Side-chain changes in a minibinder against a DUF1640 domain-containing protein

Target, from the Terrabacteria group: MEEAQAKLIAEQLGRMQDMFKARLDAIEERLKHHTDLDAERTAAIRADLADLKSTVDKNDASLRKITDDHEQRLRSATDGVTTFKTWSGLASGGSSIMAIVAFIKSFIGG

Starting binder, 63 residues: MSEEYRKLLDKSIKYLQVMIKIASRIKKKLKEAGNDDLADEINELIGMLKARVKFLEEQKKKE

In silico complex, binder last:
């Protein structure tokens, strides 16, 4: 029971971190297009974004060890499509997942 | 097994708290530069990180 819960939590965290990294990449791309910032401020912000992405990668590596050791090849198709459908299905059945979807939808610009 | 799960939760919380600190610094710099649009986007991410920390802390209590 506890191991199954741990695997589920690790998978949810990993998918959330993948989305988080995608959001950071999008923010950095938009930063490059916002020329109102001077070069010094832009460089400082990009350095902090790089620190944040590095921190995400370290946590993701830790979670991936758990996921790979326990999941293996049973559900090898845990790609973006599967993650998207899982969120939609859980949102239909769970209120806390609805809150997360609302956060994601908010910052994607929807 | 239980100890390894606890270590995973502790390590994840630690990384998330570092992420919150860095993201808060980014938000502050963006607001100081007048880029409220990107600052608001970072603030949304900070909210997600904080909710995630709370979730993991609740999982630790079940231990």
């Amino acid at each position: 029971m506890e191991e199954a819960q741990a695997k589920l939590i690790a998978e949810q965290l990993g998918r959330m971190q993948d989305m988080f990294k995608a959001r950071l990449d999008a923010i950095e791309e938009r930063l490059k297009h916002h020329t109102d910032l001077d070069a010094e401020r832009t460089a400082a912000i990009r350095a902090d974004l790089a620190d944040l992405k590095s921190t995400v990668d370290k946590n993701d590596a830790s979670l991936r060890k758990i996921t790979d050791d326990h999941e293996q090849r049973l559900r090898s198709a845990t790609d973006g499509v599967t993650t998207f459908k899982t969120w939609s299905g859980l949102a239909s059945g769970g209120s806390s997942i609805m809150a997360i979807v609302a956060f994601i939808k908010s910052f994607i610009g929807g | 097994m239980s100890e390894e799960y606890r270590k995973l939760l502790d390590k994840s919380i630690k990384y998330l708290q570092v992420m919150i600190k860095i993201a808060s610094r980014i938000k502050k710099k963006l607001k100081e530069a007048g880029n409220d649009d990107l600052a608001d986007e970072i603030n949304e991410l900070i909210g997600m990180l904080k909710a995630r920390v709370k979730f993991l802390e609740e999982q630790k209590k079940k231990e």

The site is a long, mostly helical surface. Binder helix 1 lies mainly along target residues I45 to I66, and helix 2 along Q5 to L31. Nonpolar target residues such as F20, I27, L49 and L52 are flanked by charged R23, R30 and D48. All structures and binding effects here are model predictions, and experiments might show otherwise. Each round changes the baseline, the best design so far.

1. E41->W + Q59->M. Binder E41 forms salt bridges with target R23 and R30, and binder Q59 hydrogen-bonds to target Q5. With these changes, the binder is predicted to hold the target less firmly. No reliable bound arrangement emerges. Tryptophan has no charge to offer the arginines and methionine is a poor hydrogen-bond partner, so either could be responsible.

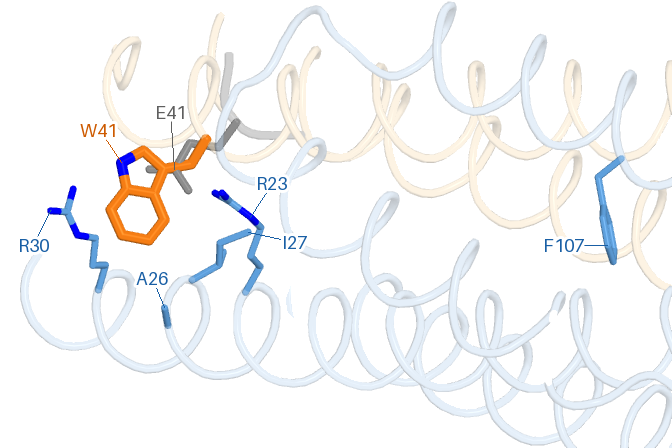
E41->W near target R23, I27 and R30, with the old side chain gray, the new one orange and target residues blue. Dashes in these pictures mark polar contacts in a single prediction; the description keeps to bonds found in a majority of the models.

2. E4->Y + E63->Q. Binder E4 has no consistent partner, while binder E63 sits near the similarly charged target E2. The computed outcome is a much more stable complex. Y4 lies against target A6, I66 and H70, and Q63 only grazes target E2. Added ring contact and relief of repulsion are both plausible causes. This becomes the baseline.

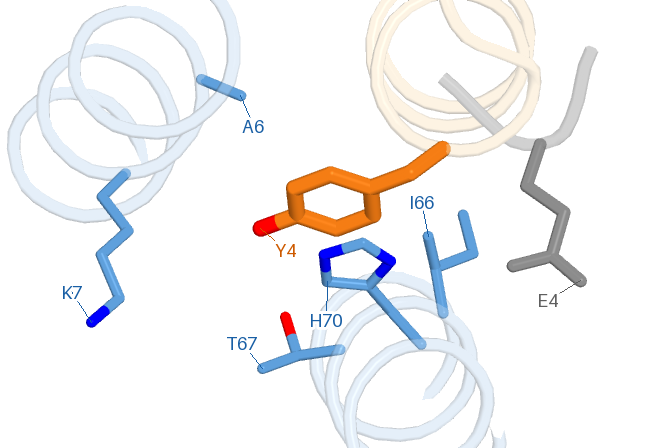
E4->Y beside target A6, I66 and H70.

3. A33->L + L38->F. Binder A33 brushes target L37 and R41, and binder L38 rests on target R30 and L31. If we introduce the pair, we see much looser predicted binding. L33 reaches target R41 and I45, and F38 adds target H34, but binder E41 loses its bridge to target R23. The extra bulk may displace this end of the binder.

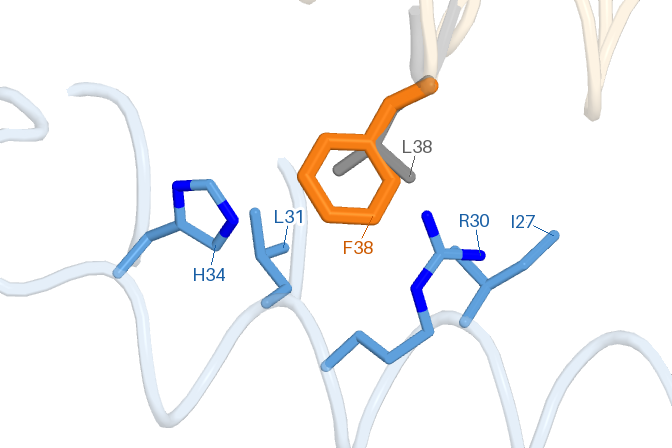
L38->F among target I27, R30, L31 and H34.

4. E3->R + L38->V. Binder E3 pairs with target R73, and binder L38 contacts target R30 and L31. With these changes, the modelled binder holds the target less firmly. R3 puts positive charge next to target R73, while V38 keeps target L31 and trades R30 for H34. Turning attraction into repulsion is a likely cost, though valine may contribute.

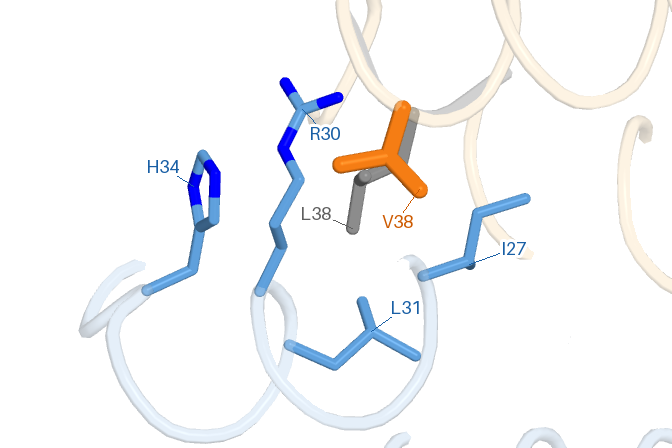
L38->V with target R30, L31 and H34.

5. Y15->G + R25->F + Q59->H. Binder Y15 covers target K58, N59 and S62, binder R25 bridges to target D48 and D51, and binder Q59 bonds to target Q5. The predicted outcome is a strongly destabilized complex, with no dependable placement of the binder. Glycine removes the ring and tends to weaken helices, and phenylalanine cannot pair with aspartates. No single change can be blamed.

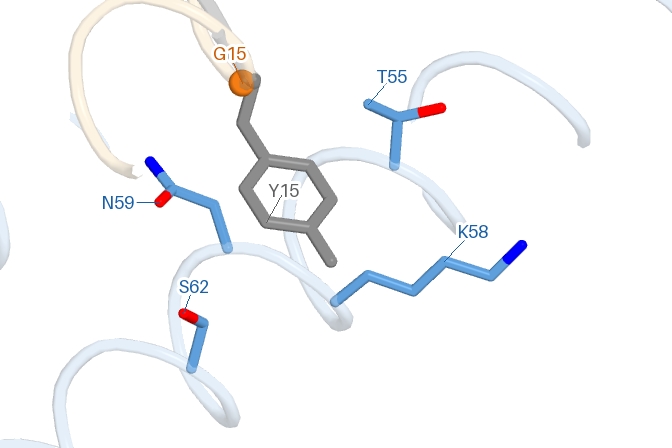
Y15->G near target T55, K58, N59 and S62, with the variant laid onto the earlier design's pose.

6. Y15->S + E41->D + R52->S. Besides binder Y15 and its patch, this involves binder E41, which spans target R23, I27 and R30, and binder R52, which lies on target L13 and M16. Introducing all three gives looser predicted binding. S15 hydrogen-bonds to target N59 but leaves K58 and S62. D41 loses target R23, and S52 loses target L13. The shorter side chains probably give up too much reach between them.

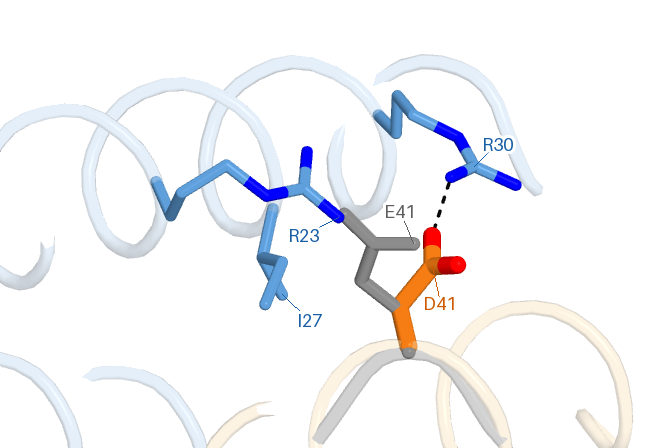
E41->D beside target R23, I27 and R30, with the old binder laid onto the new pose.

7. I26->Q + E44->F. Binder I26 nestles against target D48, L49 and L52, and binder E44 pairs with target R23. With this pair, the binder is expected to hold the target far less firmly. The model cannot place it with confidence. A polar amide facing two leucines and the removal of a charge partner are both likely penalties.

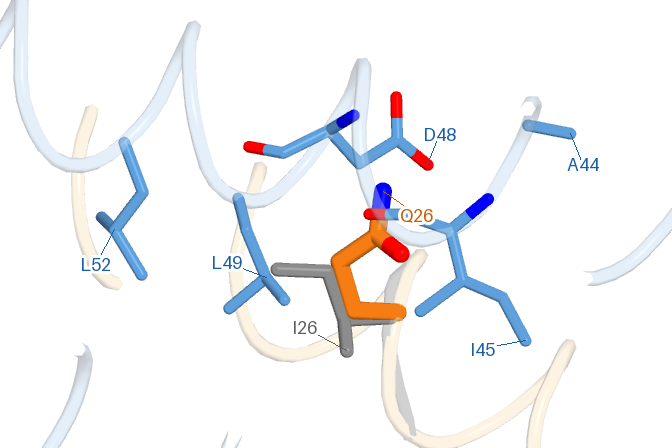
I26->Q near target D48, L49 and L52, with the variant laid onto the earlier design's pose.

8. S2->H + I26->W + R52->M. Binder S2 makes a backbone hydrogen bond with target E2, binder I26 contacts target D48, L49 and L52, and binder R52 contacts target L13 and M16. The computed outcome is severe destabilization. H2 loses the bond, while M52 keeps both partners. W26 reaches target I27 and I45 but leaves L52. Alongside round 7, this suggests position 26 needs a compact nonpolar shape, though neither round isolates it.

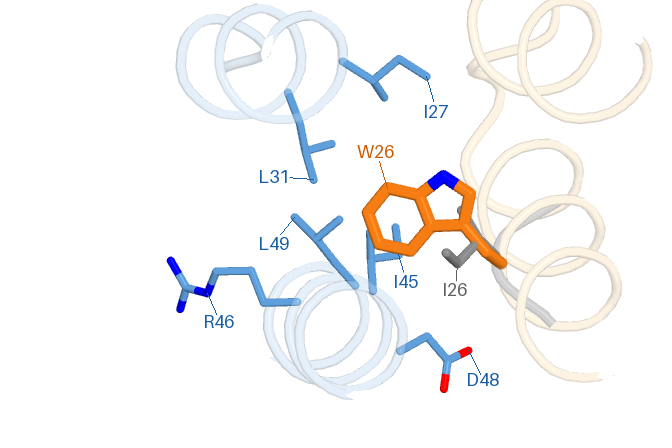
I26->W among target I27, I45, D48 and L49, with the old binder laid onto the new pose.

9. S12->Y + D37->H. Binder S12 lightly contacts target L13, N59 and L63, and binder D37 skims target R30. If we introduce these, predicted binding is much looser. Y12 presses against all three of serine's neighbours plus target Q17, and H37 has no lasting partner. Binder Y4 loses target A6 and H70, so the new ring may wedge helix 1 out of position.

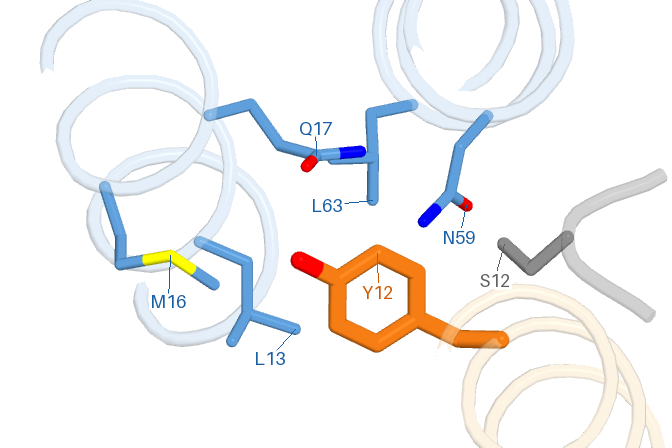
S12->Y among target L13, Q17, N59 and L63.

10. Y5->V + K29->R. Binder Y5 spreads over target E2, Q5, A6 and I9, and binder K29 touches target I45 and pairs with D48. With these changes, the binder is predicted to hold the target less firmly. R29 keeps both partners and adds target A44, whereas V5 retains only target E2 and A6. The missing ring is the likelier cause.

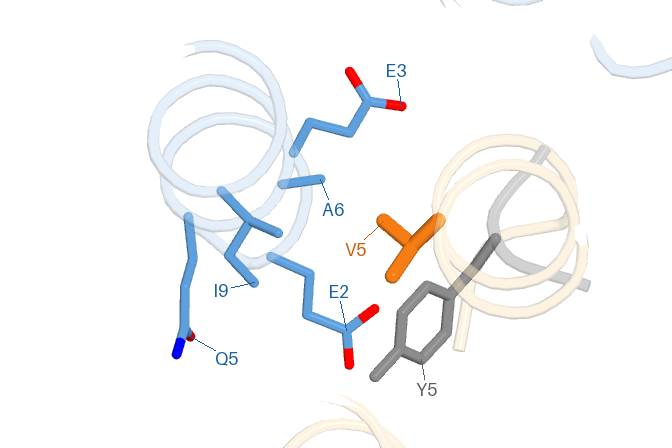
Y5->V beside target E2, Q5, A6 and I9.

11. K7->R + R52->S + K54->R. Binder K7 touches target I66 near the positive R73, binder R52 lies on target L13 and M16, and binder K54 has no regular partner. The modelled outcome is a more stable complex. R7 keeps target I66 without the close approach to R73, S52 only brushes target M16 and I104, and R54 remains free. Binder L56 now meets target L13. Less repulsion may help, but the contacts give no clear explanation. R52->S also appeared in round 6, so its own effect is unresolved. All three join the baseline.

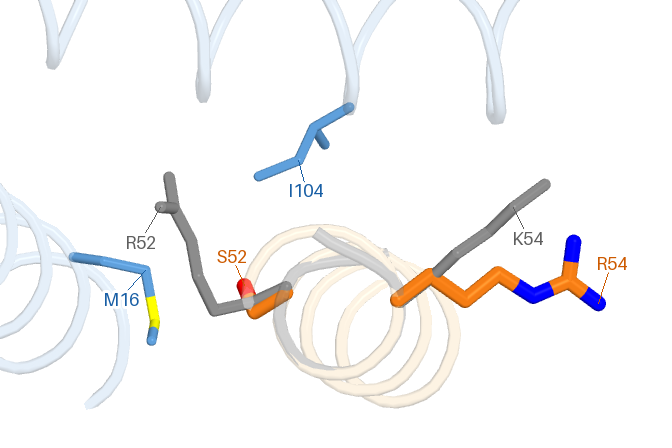
R52->S and K54->R with target M16 and I104, the old binder laid onto the new pose.

12. M1->S + N35->L. Binder M1 touches target E2, and N35, in the binder's connecting loop, now hydrogen-bonds to target H34. Introducing the pair gives tighter predicted binding. S1 makes no persistent contact, while L35 settles against target H34 and L37, plausibly a good nonpolar match. Helix 1 also rearranges its contacts: binder Y4 leaves target A6, I66 and H70, and binder Y5 gains target E3 and I66. Either end could supply the gain, and both changes are kept.

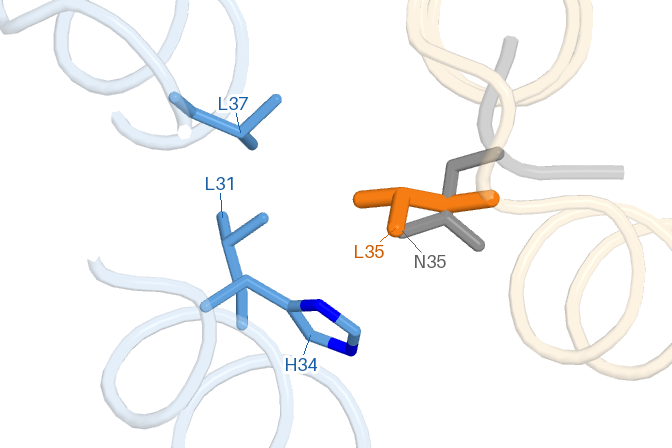
N35->L next to target L31, H34 and L37.

13. S12->N + E41->D. Binder S12 now hydrogen-bonds to target N59, and binder E41 bridges target R23 and R30. With these changes, the modelled binder holds the target less firmly. N12 preserves the bond, but D41 again keeps R30 and loses R23. Aspartate, one carbon shorter, appears unable to reach both arginines.

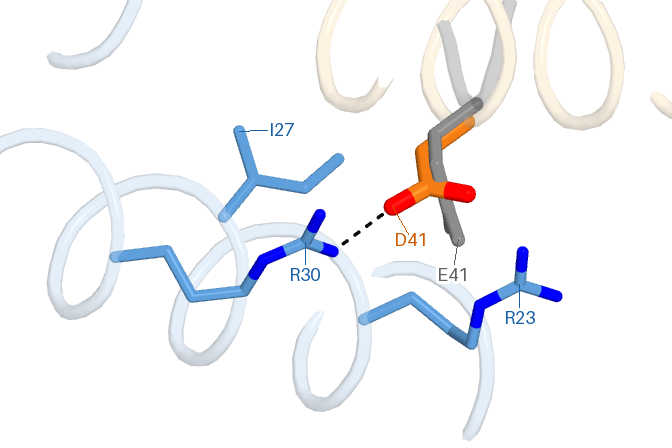
E41->D with target R23, I27 and R30.

14. Y5->V + L9->A + Y15->S. Binder Y5 bonds to target E3 and covers A6 and I66, binder L9 grazes target I9, and binder Y15 lies over target T55, K58 and N59. The predicted outcome is a much less stable complex. V5 keeps only target A6, A9 loses contact, and S15 keeps only target N59, with a hydrogen bond. As rounds 6 and 10 suggest, small residues seem unable to replace these broad rings.

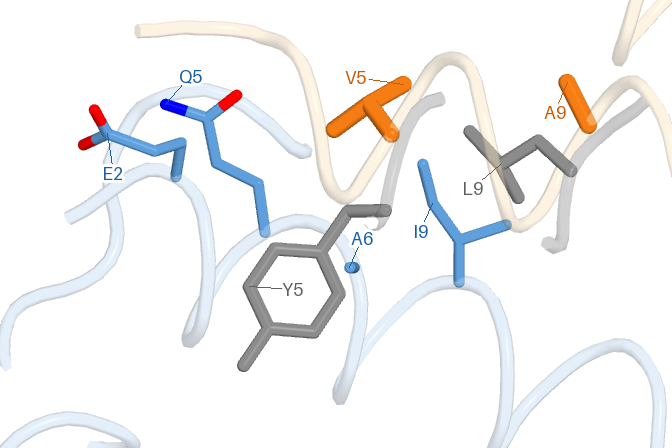
Y5->V and L9->A near target E2, Q5, A6 and I9, with the old binder laid onto the new pose.

15. L45->M + F55->L. Binder L45 sits against target F20, R23 and L24, and binder F55 against target I9 and I100. If we introduce these, predicted binding stays about steady. M45 keeps all three partners, and L55 keeps target I100 alone. Both positions seem to tolerate these nonpolar substitutes. The baseline stands.

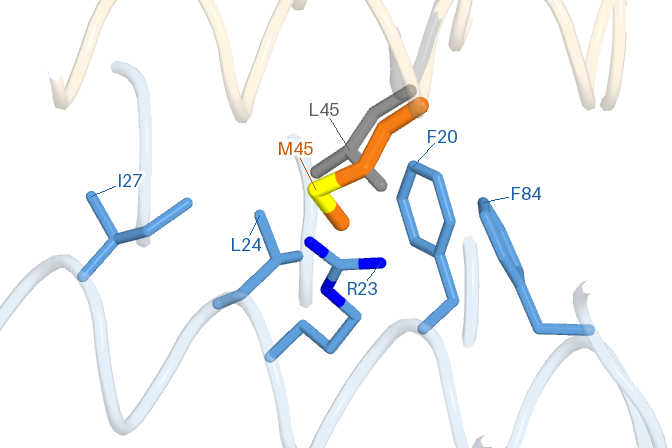
L45->M among target F20, R23, L24 and I27.

16. S12->N + K60->L. Binder S12 bonds to target N59, and binder K60 has no stable partner. With this pair, the binder is expected to hold the target less firmly. N12 contacts target N59 and L63 but bonds to S62 instead, and L60 touches target M1. Farther away, binder E41 loses its bridge to target R23 and binder L38 leaves target L31, hinting at a shifted binder.

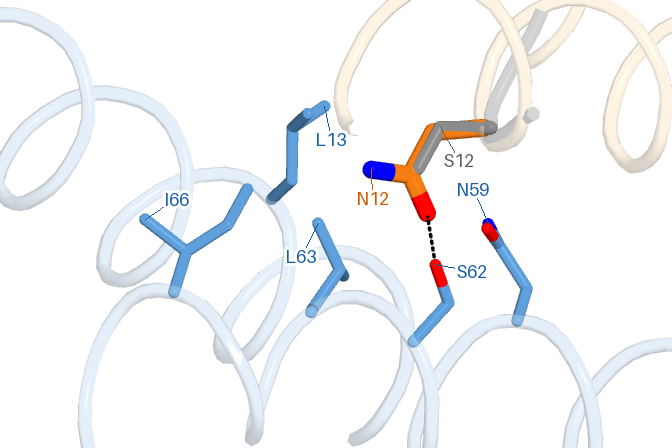
S12->N beside target N59, S62 and L63.

The best design comes from round 12 and carries M1->S + E4->Y + K7->R + N35->L + R52->S + K54->R + E63->Q. It is predicted to bind far better than the start, with a confidently modelled interface.

Final binder: SSEYYRRLLDKSIKYLQVMIKIASRIKKKLKEAGLDDLADEINELIGMLKASVRFLEEQKKKQ

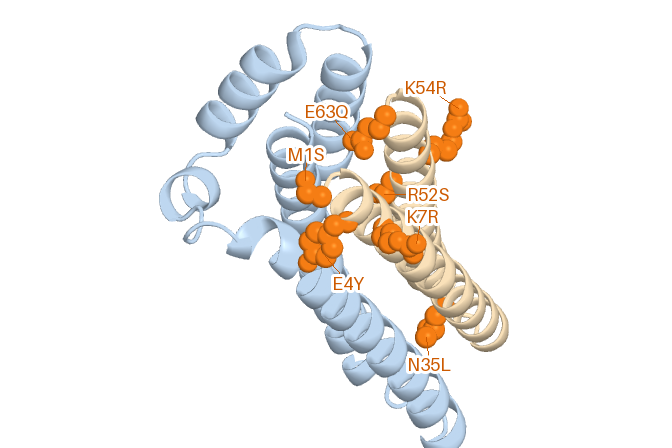
The final complex, with the target pale blue, the binder pale orange and side chains that differ from the start as orange spheres.

Since every round combines changes, the preferences of single positions are inferred. The predictions favor a nonpolar core, with binder M19, I22 and I26 around target L52, binder I42 on target I27, and binder L45 (or methionine) and L49 on target F20. They favor tyrosines at binder 5 and 15, a small serine at 12 facing target N59, and leucines at 35 and 38 near target L31, H34 and L37. Around this core, the favored designs pair binder R25 and K29 with target D48, binder E41 with target R23 and R30, and binder E44 with target R23, while binder Q59 bonds to target Q5.

The predictions disfavor shortening binder E41, trimming Y5 or Y15, putting a polar residue at 26, and placing large rings at 12, 26 or 38. They also argue against like charges facing target E2 or R73, and against new contacts that come at the expense of established salt bridges.